Mutating a minibinder against an NYN domain-containing protein

Target sequence: MIEININQTVAILVDGNNIERSIHNLTQNKNTMINFDTLIPNLLDERGLNRLIYFREGKNISSKLTERLHNHYYGSVIPCHKSADIPLTIKAMQLASKVDTIVILSGDSDYIELVRHLKSEGVRVEIASIPETTSGMLIDECDFYHAITEDDWFELAPQRTQKTQRPKPQKTKKPNRPSNKKS

Starting binder: GEEEAIQEIKRLLLEPALEYVAERGSVKITLKAEFYDDEGRLVRAKVIVTILEDEDGKVHVKVDVTSKESKRIARDLGRRALRLFEENLIN

Folding the sequences together gives this model.
């Protein structure tokens, strides 16, 4: 006997700049980042992942972040010229007819109109963010709010230098006096 | 047995899953199968098939199988189901 269920699917869209600023402001530590291996399964709640996309302004995007998102979730990091909100909004609109739910990781009230529009298209919209920096209006507008807590981030270890390992110059010990060698 | 389970997965799921992915870019399917092993014992397996097209257009397949009665059968069924979907995603 075989019983079959097609699960709902979720697109997860991350405003990287907003989330990073929120975590750094809360922790006062720029070496803090989201633990996606904790957060993503909780956001999915047994639903299927359609897309994981991390939008980030700037050119110095962590290769370790990119590797972690790709290796576990086939996720992508998309560099943005300026703000992430326009590229994120465009992708959300492209995915609206293809998923049951869109999760937006941001606390920025600029997303309120996107949330309203997606809901009018029949898409469930969830918000995940750090409560301390999240617009109350955004929380009220979404269909479900996920509070990102200390269980969902970690401090990066200091980066080790692994370019080239060269033998250290050996110190040559000068024989300053005859040693009483013990055999 | 296990061979009949894999043939039913192929018969019932393969084309619908591929069509769903072509239209929506991803699918997650959960199925529950019950069958008898070669020793006549009832085996219940939960099979989760995940197919996702990434931003580069590459398609990825993951198959997770669990069974309270037999971890060996779960692993064998998972490997065979994974191969089934992977072989049909080329093109």
């Amino acid at each position: 006997m075989i019983e079959i269920n097609i699960n709902q699917t979720v697109a997860i869209l991350v405003d990287g700049n907003n989330i990073e600023r929120s975590i750094h402001n809360l922790t006062q530590n720029k070496n803090t980042m989201i633990n996606f291996d904790t957060l993503i399964p909780n956001l999915l709640d047994e639903r299927g992942l359609n897309r994981l996309i991390y939008f980030r302004e700037g050119k110095n995007i962590s290769s370790k972040l990119t590797e972690r998102l790709h290796n576990h979730y086939y996720g992508s990091v998309i560099p943005c010229h300026k703000s992430a909100d326009i590229p994120l909004t465009i992708k959300a609109m492209q995915l609206a007819s293809k998923v049951d739910t869109i999760v937006i990781l941001s606390g920025d009230s600029d997303y309120i109109e996107l949330v309203r529009h997606l809901k009018s298209e029949g898409v469930r919209v969830e918000i995940a963010s750090i409560p301390e920096t999240t617009s109350g209006m955004l929380i009220d507008e979404c269909d479900f709010y996920h509070a990102i807590t200390e269980d969902d981030w970690f401090e990066l270890a200091p980066q080790r230098t692994q370019k080239t390992q060269r033998p250290k110059p050996q110190k040559t010990k000068k024989p300053n006096r005859p040693s009483n060698k013990k055999s | 047995g296990e061979e009949e389970a894999i043939q039913e997965i192929k018969r019932l799921l393969l084309e619908p899953a591929l069509e769903y992915v072509a239209e929506r870019g991803s699918v997650k399917i959960t199925l529950k199968a019950e069958f008898y092993d070669d020793e006549g014992r009832l085996v219940r397996a939960k099979v989760i098939v995940t197919i996702l097209e990434d931003e580069d257009g590459k398609v990825h397949v993951k198959v997770d199988v669990t069974s309270k009665e037999s971890k060996r059968i779960a692993r064998d069924l998972g490997r065979r189901a994974l191969r089934l979907f992977e072989e049909n995603l080329i093109n």

All structures and binding changes here are computed predictions, not measurements.

The first trial makes Gly25→Ala/Glu55→Arg in the starting binder, our initial reference. Gly25 grazes target Asn50 and Arg51, while Glu55 forms salt bridges with target Arg51 and Lys91. What does this do to predicted binding? It weakens it greatly, leaving no reliable pose. Arginine plausibly repels those positive partners, though Ala25 may contribute.

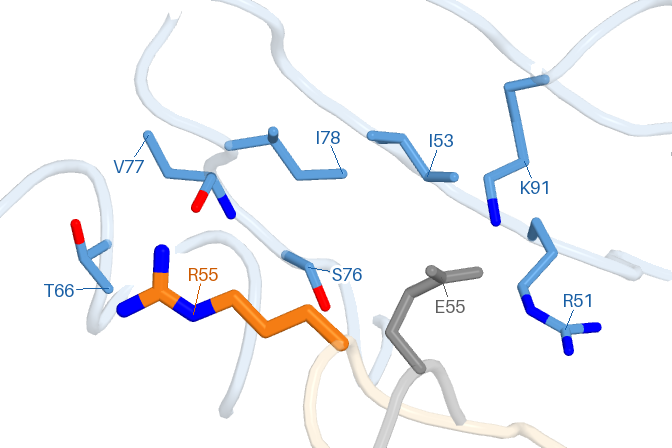
Glu55→Arg, overlaid on the earlier pose near target Arg51 and Lys91, with the old side chain gray, the new orange and target residues blue. Dashes in these pictures mark polar contacts in a single prediction; the description keeps to bonds found in a majority of the models.

Next comes Lys28→Arg/Thr30→Asp/Glu55→Asp. Lys28 and Thr30 pair backbones with target Asn7 and Asn5, and Glu55 also packs against target Arg51, Ile53 and Ser76. Is this variant a weaker or stronger partner? Weaker, the prediction says. Asp30 loses a backbone hydrogen bond to Asn7, and Asp55 keeps the salt bridges but loses the packing, so charge alone may not suffice.

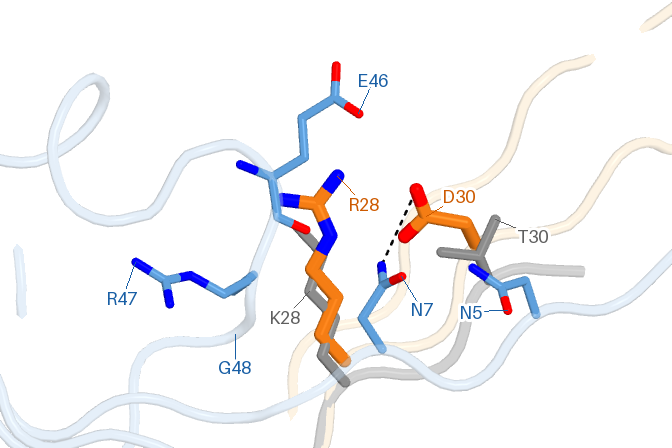
Lys28→Arg/Thr30→Asp near target Asn5, Asn7 and Glu46.

In Arg24→Gln/Ile29→Gln/Leu31→Arg, the original arginine pairs with target Asp100, Ile29 skims the target's first strand, and Leu31 rests on target Ile4. Is the variant predicted to bind more poorly than the reference? Yes, far more poorly, with no dependable pose. Losing a salt bridge and making a hydrophobic surface polar could both hurt.

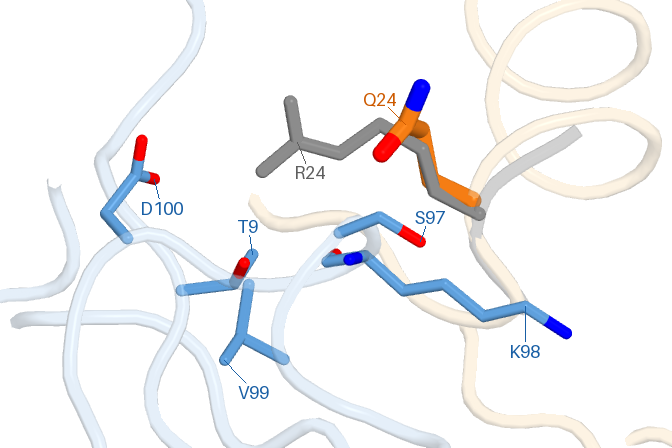
Arg24→Gln, overlaid on the earlier pose near target Lys98 and Asp100.

Leu18→Lys/Glu19→Ile/Thr50→Glu changes residues with no steady target contact. What happens to modelled binding? It strengthens, and this variant becomes the reference. The new residues make no steady contact either, so any benefit is presumably indirect, perhaps through the binder's fold.

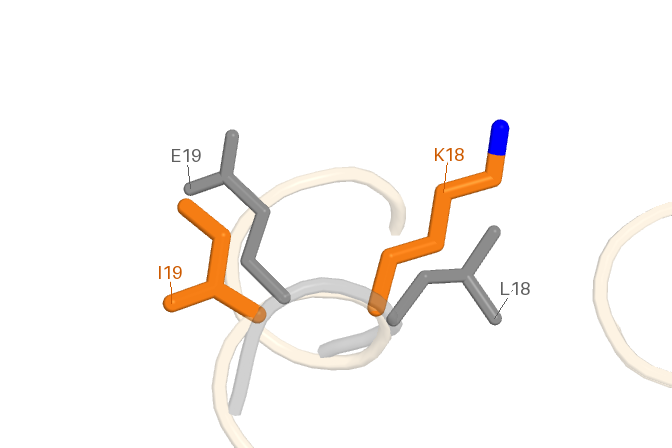
Leu18→Lys/Glu19→Ile, with no target residue close enough to draw.

Ser26→Thr/Glu55→Gln alters a serine hydrogen-bonded to target Asn50 and the glutamate bridging target Arg51 and Lys91. Is the predicted partnership weaker or stronger? Weaker, it appears. Thr26 keeps the hydrogen bond, but neutral Gln55 only grazes target Ser76, making the lost salt bridges the likelier cause.

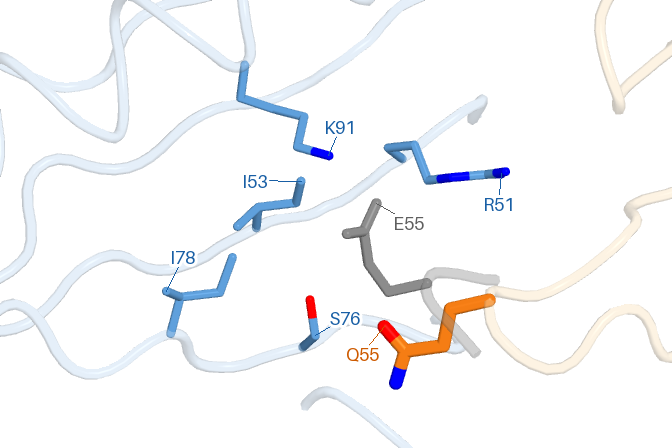
Glu55→Gln near target Arg51, Ser76 and Lys91.

Leu13→Trp/Glu34→Tyr replaces a leucine against target Ile4 and a glutamate that pairs backbones with target Met1. Is this a poorer binder in the model? Yes, much poorer, and no trustworthy pose emerges. Either large ring might crowd the interface or disturb the fold.

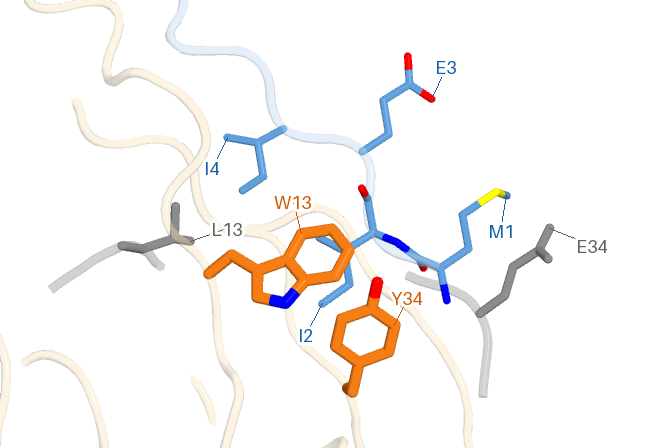
Glu34→Tyr/Leu13→Trp, overlaid on the earlier pose near target Met1 to Ile4.

With Ala33→Gly/Leu52→Arg, the original alanine brushes target Met1 and Ile2, and the leucine lies against target Leu49, Asn50 and Tyr74. How does predicted binding respond? It holds steady, and the reference stays. Arg52 leaves Tyr74 but keeps the other packing and hydrogen-bonds to target Tyr73's backbone, perhaps offsetting backbone bonds lost at binder Thr30 and Glu34.

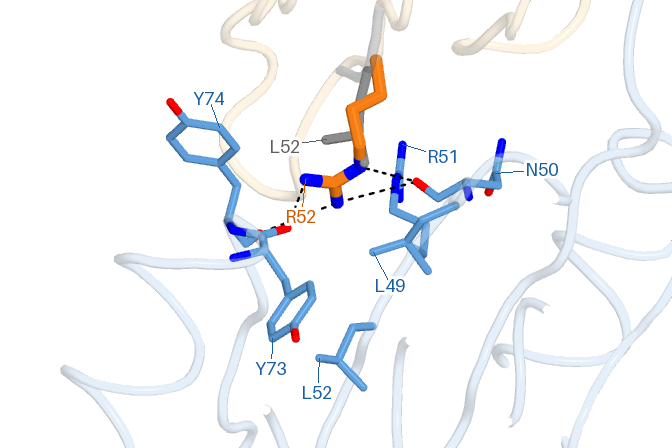
Leu52→Arg near target Leu49, Asn50, Tyr73 and Tyr74.

Tyr20→Asn/His60→Trp replaces rings resting on target Ile6 and Tyr74, respectively. Should we expect a weaker or stronger partner? A weaker one. Trp60 keeps Tyr74 and adds target His70, while Asn20 scarcely reaches Ile6. Lost hydrophobic cover may be responsible, though the bulkier tryptophan could be too.

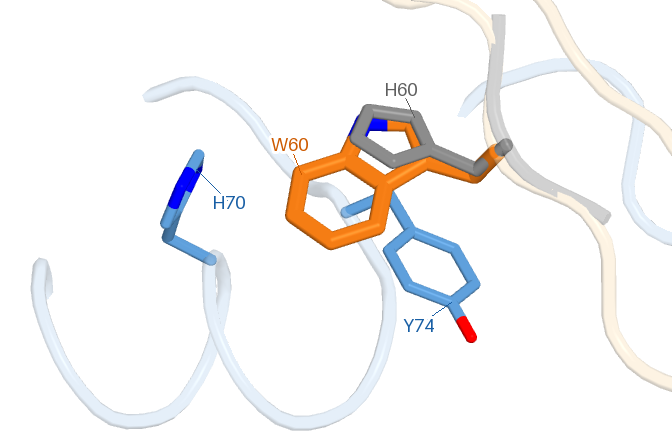
His60→Trp near target His70 and Tyr74.

Glu8→Tyr/Tyr20→Val/Leu31→Asn changes residues that together cover target Ile2, Ile4 and Ile6. Is the variant computed to bind more poorly than the reference? Yes, it is. Tyr8 still meets Ile2, but Val20 loses Ile6, and Asn31 trades its packing for a hydrogen bond to target Glu3's backbone. That bond probably cannot replace the hydrophobic contact.

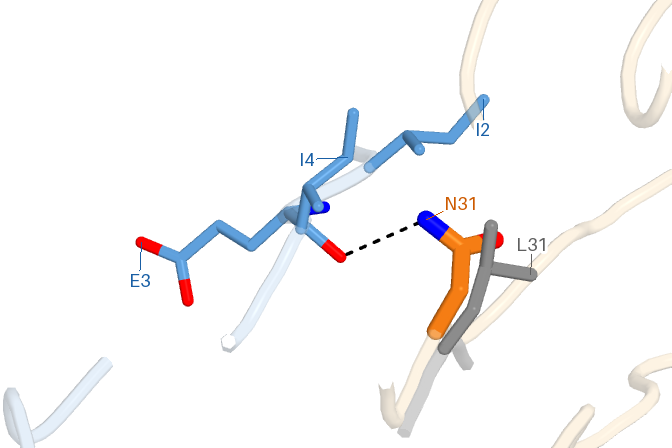
Leu31→Asn near target Ile2, Glu3 and Ile4.

In Lys32→Gln/Glu34→Lys/His60→Tyr, the first two residues pair backbones with target Glu3 and Met1, and His60 touches target Tyr74. What does this do to predicted binding? It weakens it. The pairing survives and Tyr60 adds a hydrogen bond to target His70, but position 34 stops packing on Met1 and binder Glu55 loses some packing too. Those losses may outweigh the gain.

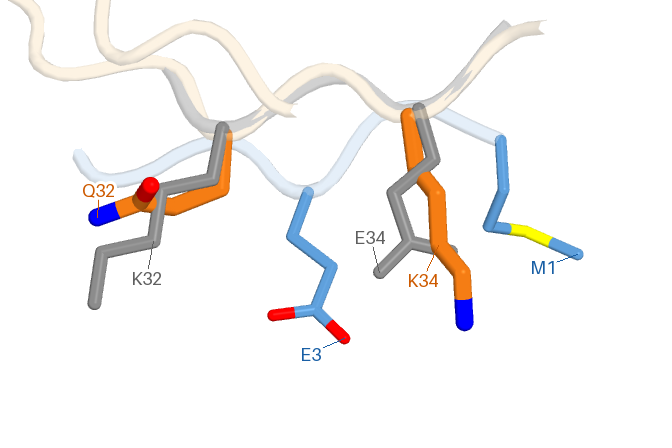
Lys32→Gln/Glu34→Lys near target Met1 and Glu3.

Lys28→Asn/Ala33→Ser/Asp54→Phe alters a lysine hydrogen-bonded to target Glu46's backbone and two residues with only glancing contacts. Is the modelled partner weaker or stronger? Much weaker, it appears. Asn28 loses that bond, and binder Glu8, Leu12 and Leu13 leave target Ile2 and Ile4. Phe54 packs against target His70 and Tyr74, among other new contacts, but the rearranged interface seems to fit less well.

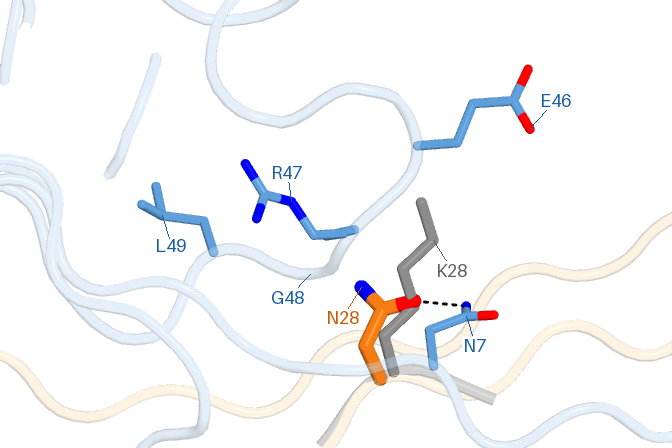
Lys28→Asn near target Asn7, Glu46 and Gly48.

For Glu23→Lys/Ser26→His, the glutamate just reaches target Lys98 and the serine hydrogen-bonds to target Asn50. Is the variant a poorer predicted binder? Yes, by a wide margin. His26 trades that bond for one to target Leu49's backbone and touches more residues, while binder Leu52 and Glu55 lose packing. The ring may wedge the surfaces apart, and Lys23 may repel Lys98.

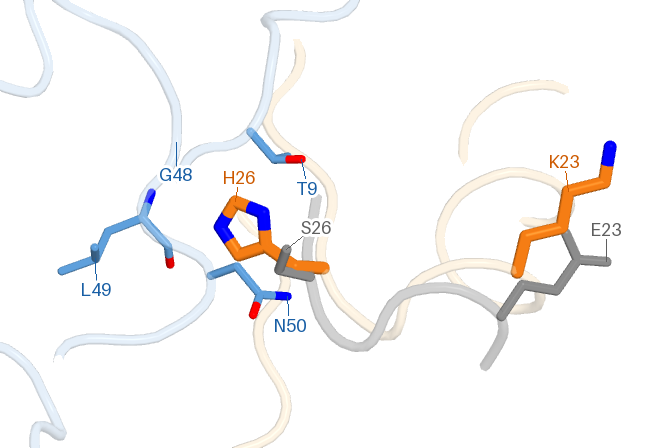
Ser26→His/Glu23→Lys near target Thr9, Gly48, Leu49 and Asn50.

Lys10→Glu/Ala45→Leu changes two residues lacking steady target contact. What happens to computed binding? It strengthens, making this the reference. Neither new residue holds the target, but binder Pro16 now meets target Ile6 and binder Ile29 packs on Ile4 and Ile6, while binder Leu12 and Leu13 leave Ile4. The binder may be settling into a better fit.

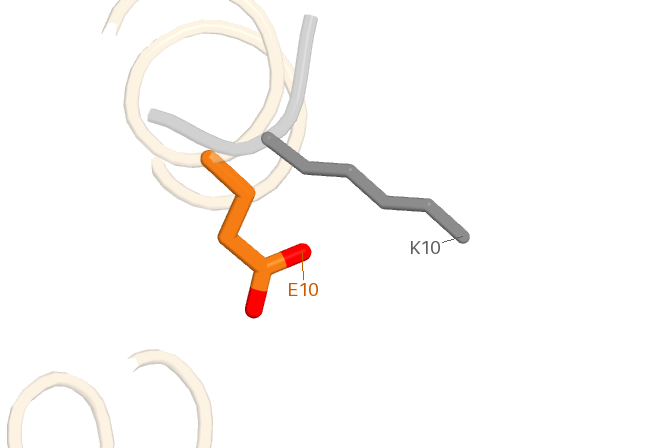
Lys10→Glu, with no target residue close enough to draw.

Glu8→Met/Glu34→Gln/Leu52→Pro replaces residues touching target Ile2, Met1, and Leu49 with Tyr74, respectively. Is a weaker or stronger partner predicted? A far weaker one. The pose shifts, Met8 and Pro52 make no steady contact, and Gln34 lands near target Ile139 and Tyr145. Proline, which lacks a backbone hydrogen to donate, may disrupt the binder's second strand.

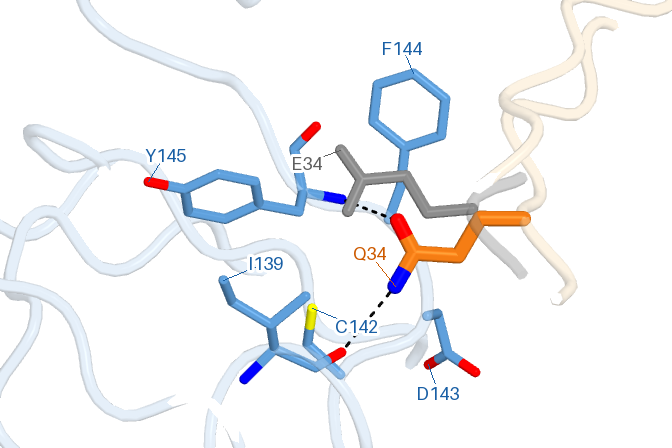
Glu34→Gln near target Ile139, Asp143, Phe144 and Tyr145, with the old binder overlaid on the new pose.

Arg24→Trp/Ser26→Gln/Lys28→Gln changes residues that bond to target Asp100, Asn50 and Glu46, respectively. Is this variant expected to bind more poorly than the reference? Yes, far more poorly, without a credible pose. Tryptophan cannot form the salt bridge and glutamine may overfill the serine's space, though no single cause is isolated.

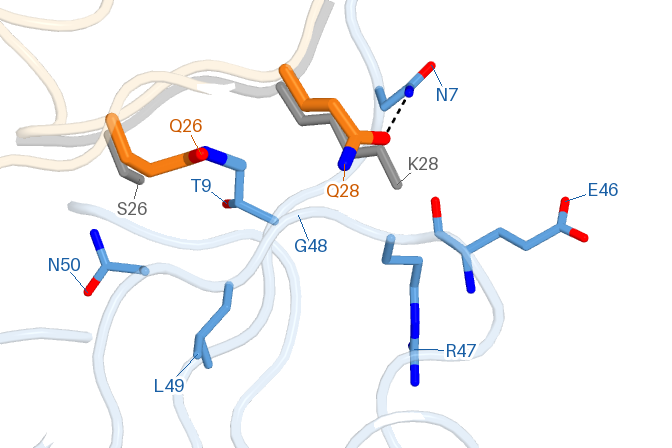
Lys28→Gln/Ser26→Gln near target Asn7, Glu46 and Asn50.

In Glu8→Asp/Glu23→Leu/Leu31→Met, Glu8 touches target Ile2, Glu23 grazes target Lys98, and Leu31 covers Ile2 and Ile4. What does this do to predicted binding? Nothing notable, so the reference stays. Asp8 loses its contact, but Met31 retains both isoleucines, suggesting that another flexible hydrophobic side chain serves there.

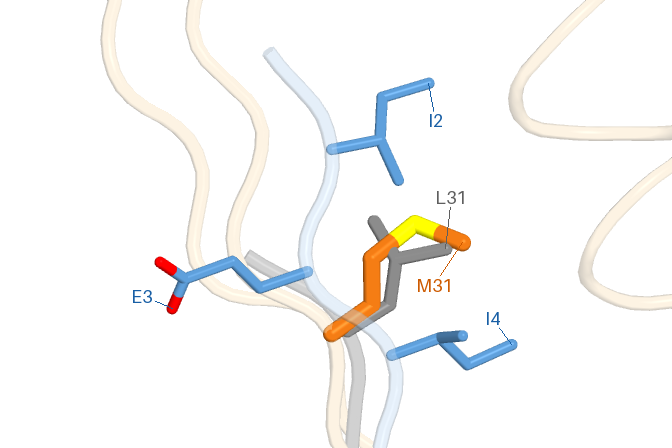
Leu31→Met near target Ile2 and Ile4.

Glu8→Leu/His60→Ile replaces residues resting on target Ile2 and Tyr74. Is the modelled partner weaker or stronger? Weaker, it appears. Both contacts persist, although binder Leu52 slips off target Leu49. The surviving contacts do little to explain the decline.

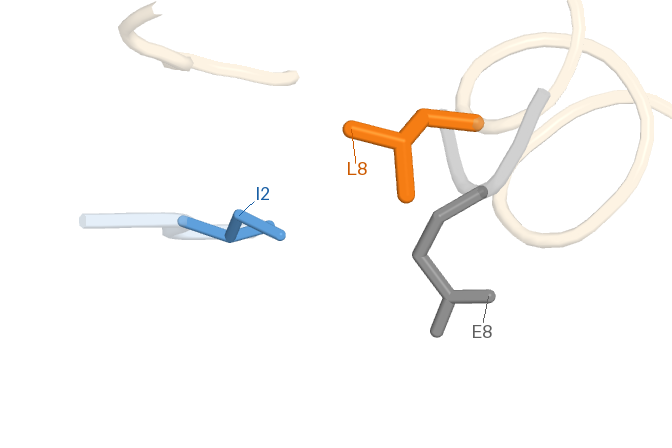
Glu8→Leu near target Ile2.

Glu8→Leu/Glu23→Leu again changes the glutamates beside target Ile2 and Lys98. Is this a poorer predicted binder than the reference? No, an equivalent one, and it is not carried forward. The leucines make much the same contacts. Leu8 thus seems tolerated, pointing to His60→Ile as the previous trial's problem, unless Leu23 compensates here.

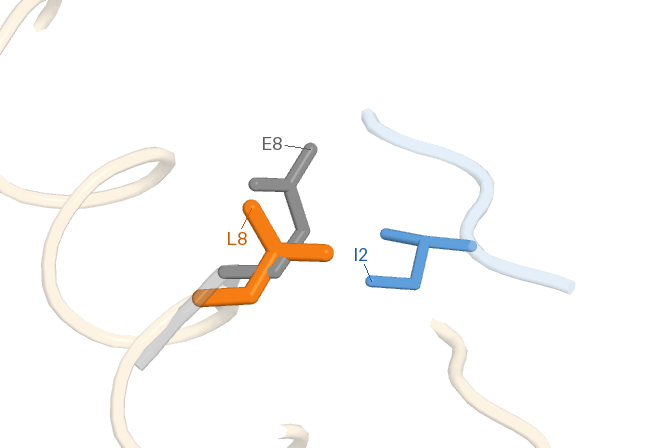
Glu8→Leu beside target Ile2.

The best design carries Lys10→Glu/Leu18→Lys/Glu19→Ile/Ala45→Leu/Thr50→Glu. It has a confidently modelled interface and is predicted to bind far better than the start, although none of these positions steadily touches the target.

Final binder: GEEEAIQEIERLLLEPAKIYVAERGSVKITLKAEFYDDEGRLVRLKVIVEILEDEDGKVHVKVDVTSKESKRIARDLGRRALRLFEENLIN

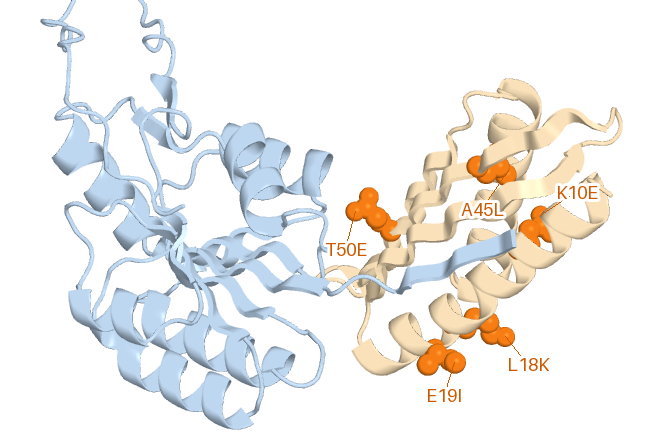
The final complex, with the target pale blue, the binder pale orange and side chains that differ from the start as orange spheres.

The predictions favor a binder strand whose residues 28, 30, 32 and 34 pair backbones with target Asn7, Asn5, Glu3 and Met1. Alongside it, target Ile2, Ile4 and Ile6 suit hydrophobic cover from binder Leu12, Pro16, Tyr20, Ile29 and leucine or methionine at 31. Binder position 8 appears more forgiving.

They also favor keeping binder Arg24 against target Asp100, a small hydroxyl side chain at 26 for target Asn50, Lys28 by target Glu46, and glutamate's charge and reach at 55 for target Arg51 and Lys91. Near target Leu49 and Tyr74, they favor binder His60 and leucine, or possibly arginine, at 52.

Because mutations came in groups, the cautions are inferences: avoid polar side chains at binder positions 29 and 31, small ones at 20, bulk at 26, proline at 52, and loss of the charges at 24 and 55. The predicted gains come from preserving the contacting residues while changing the binder around them.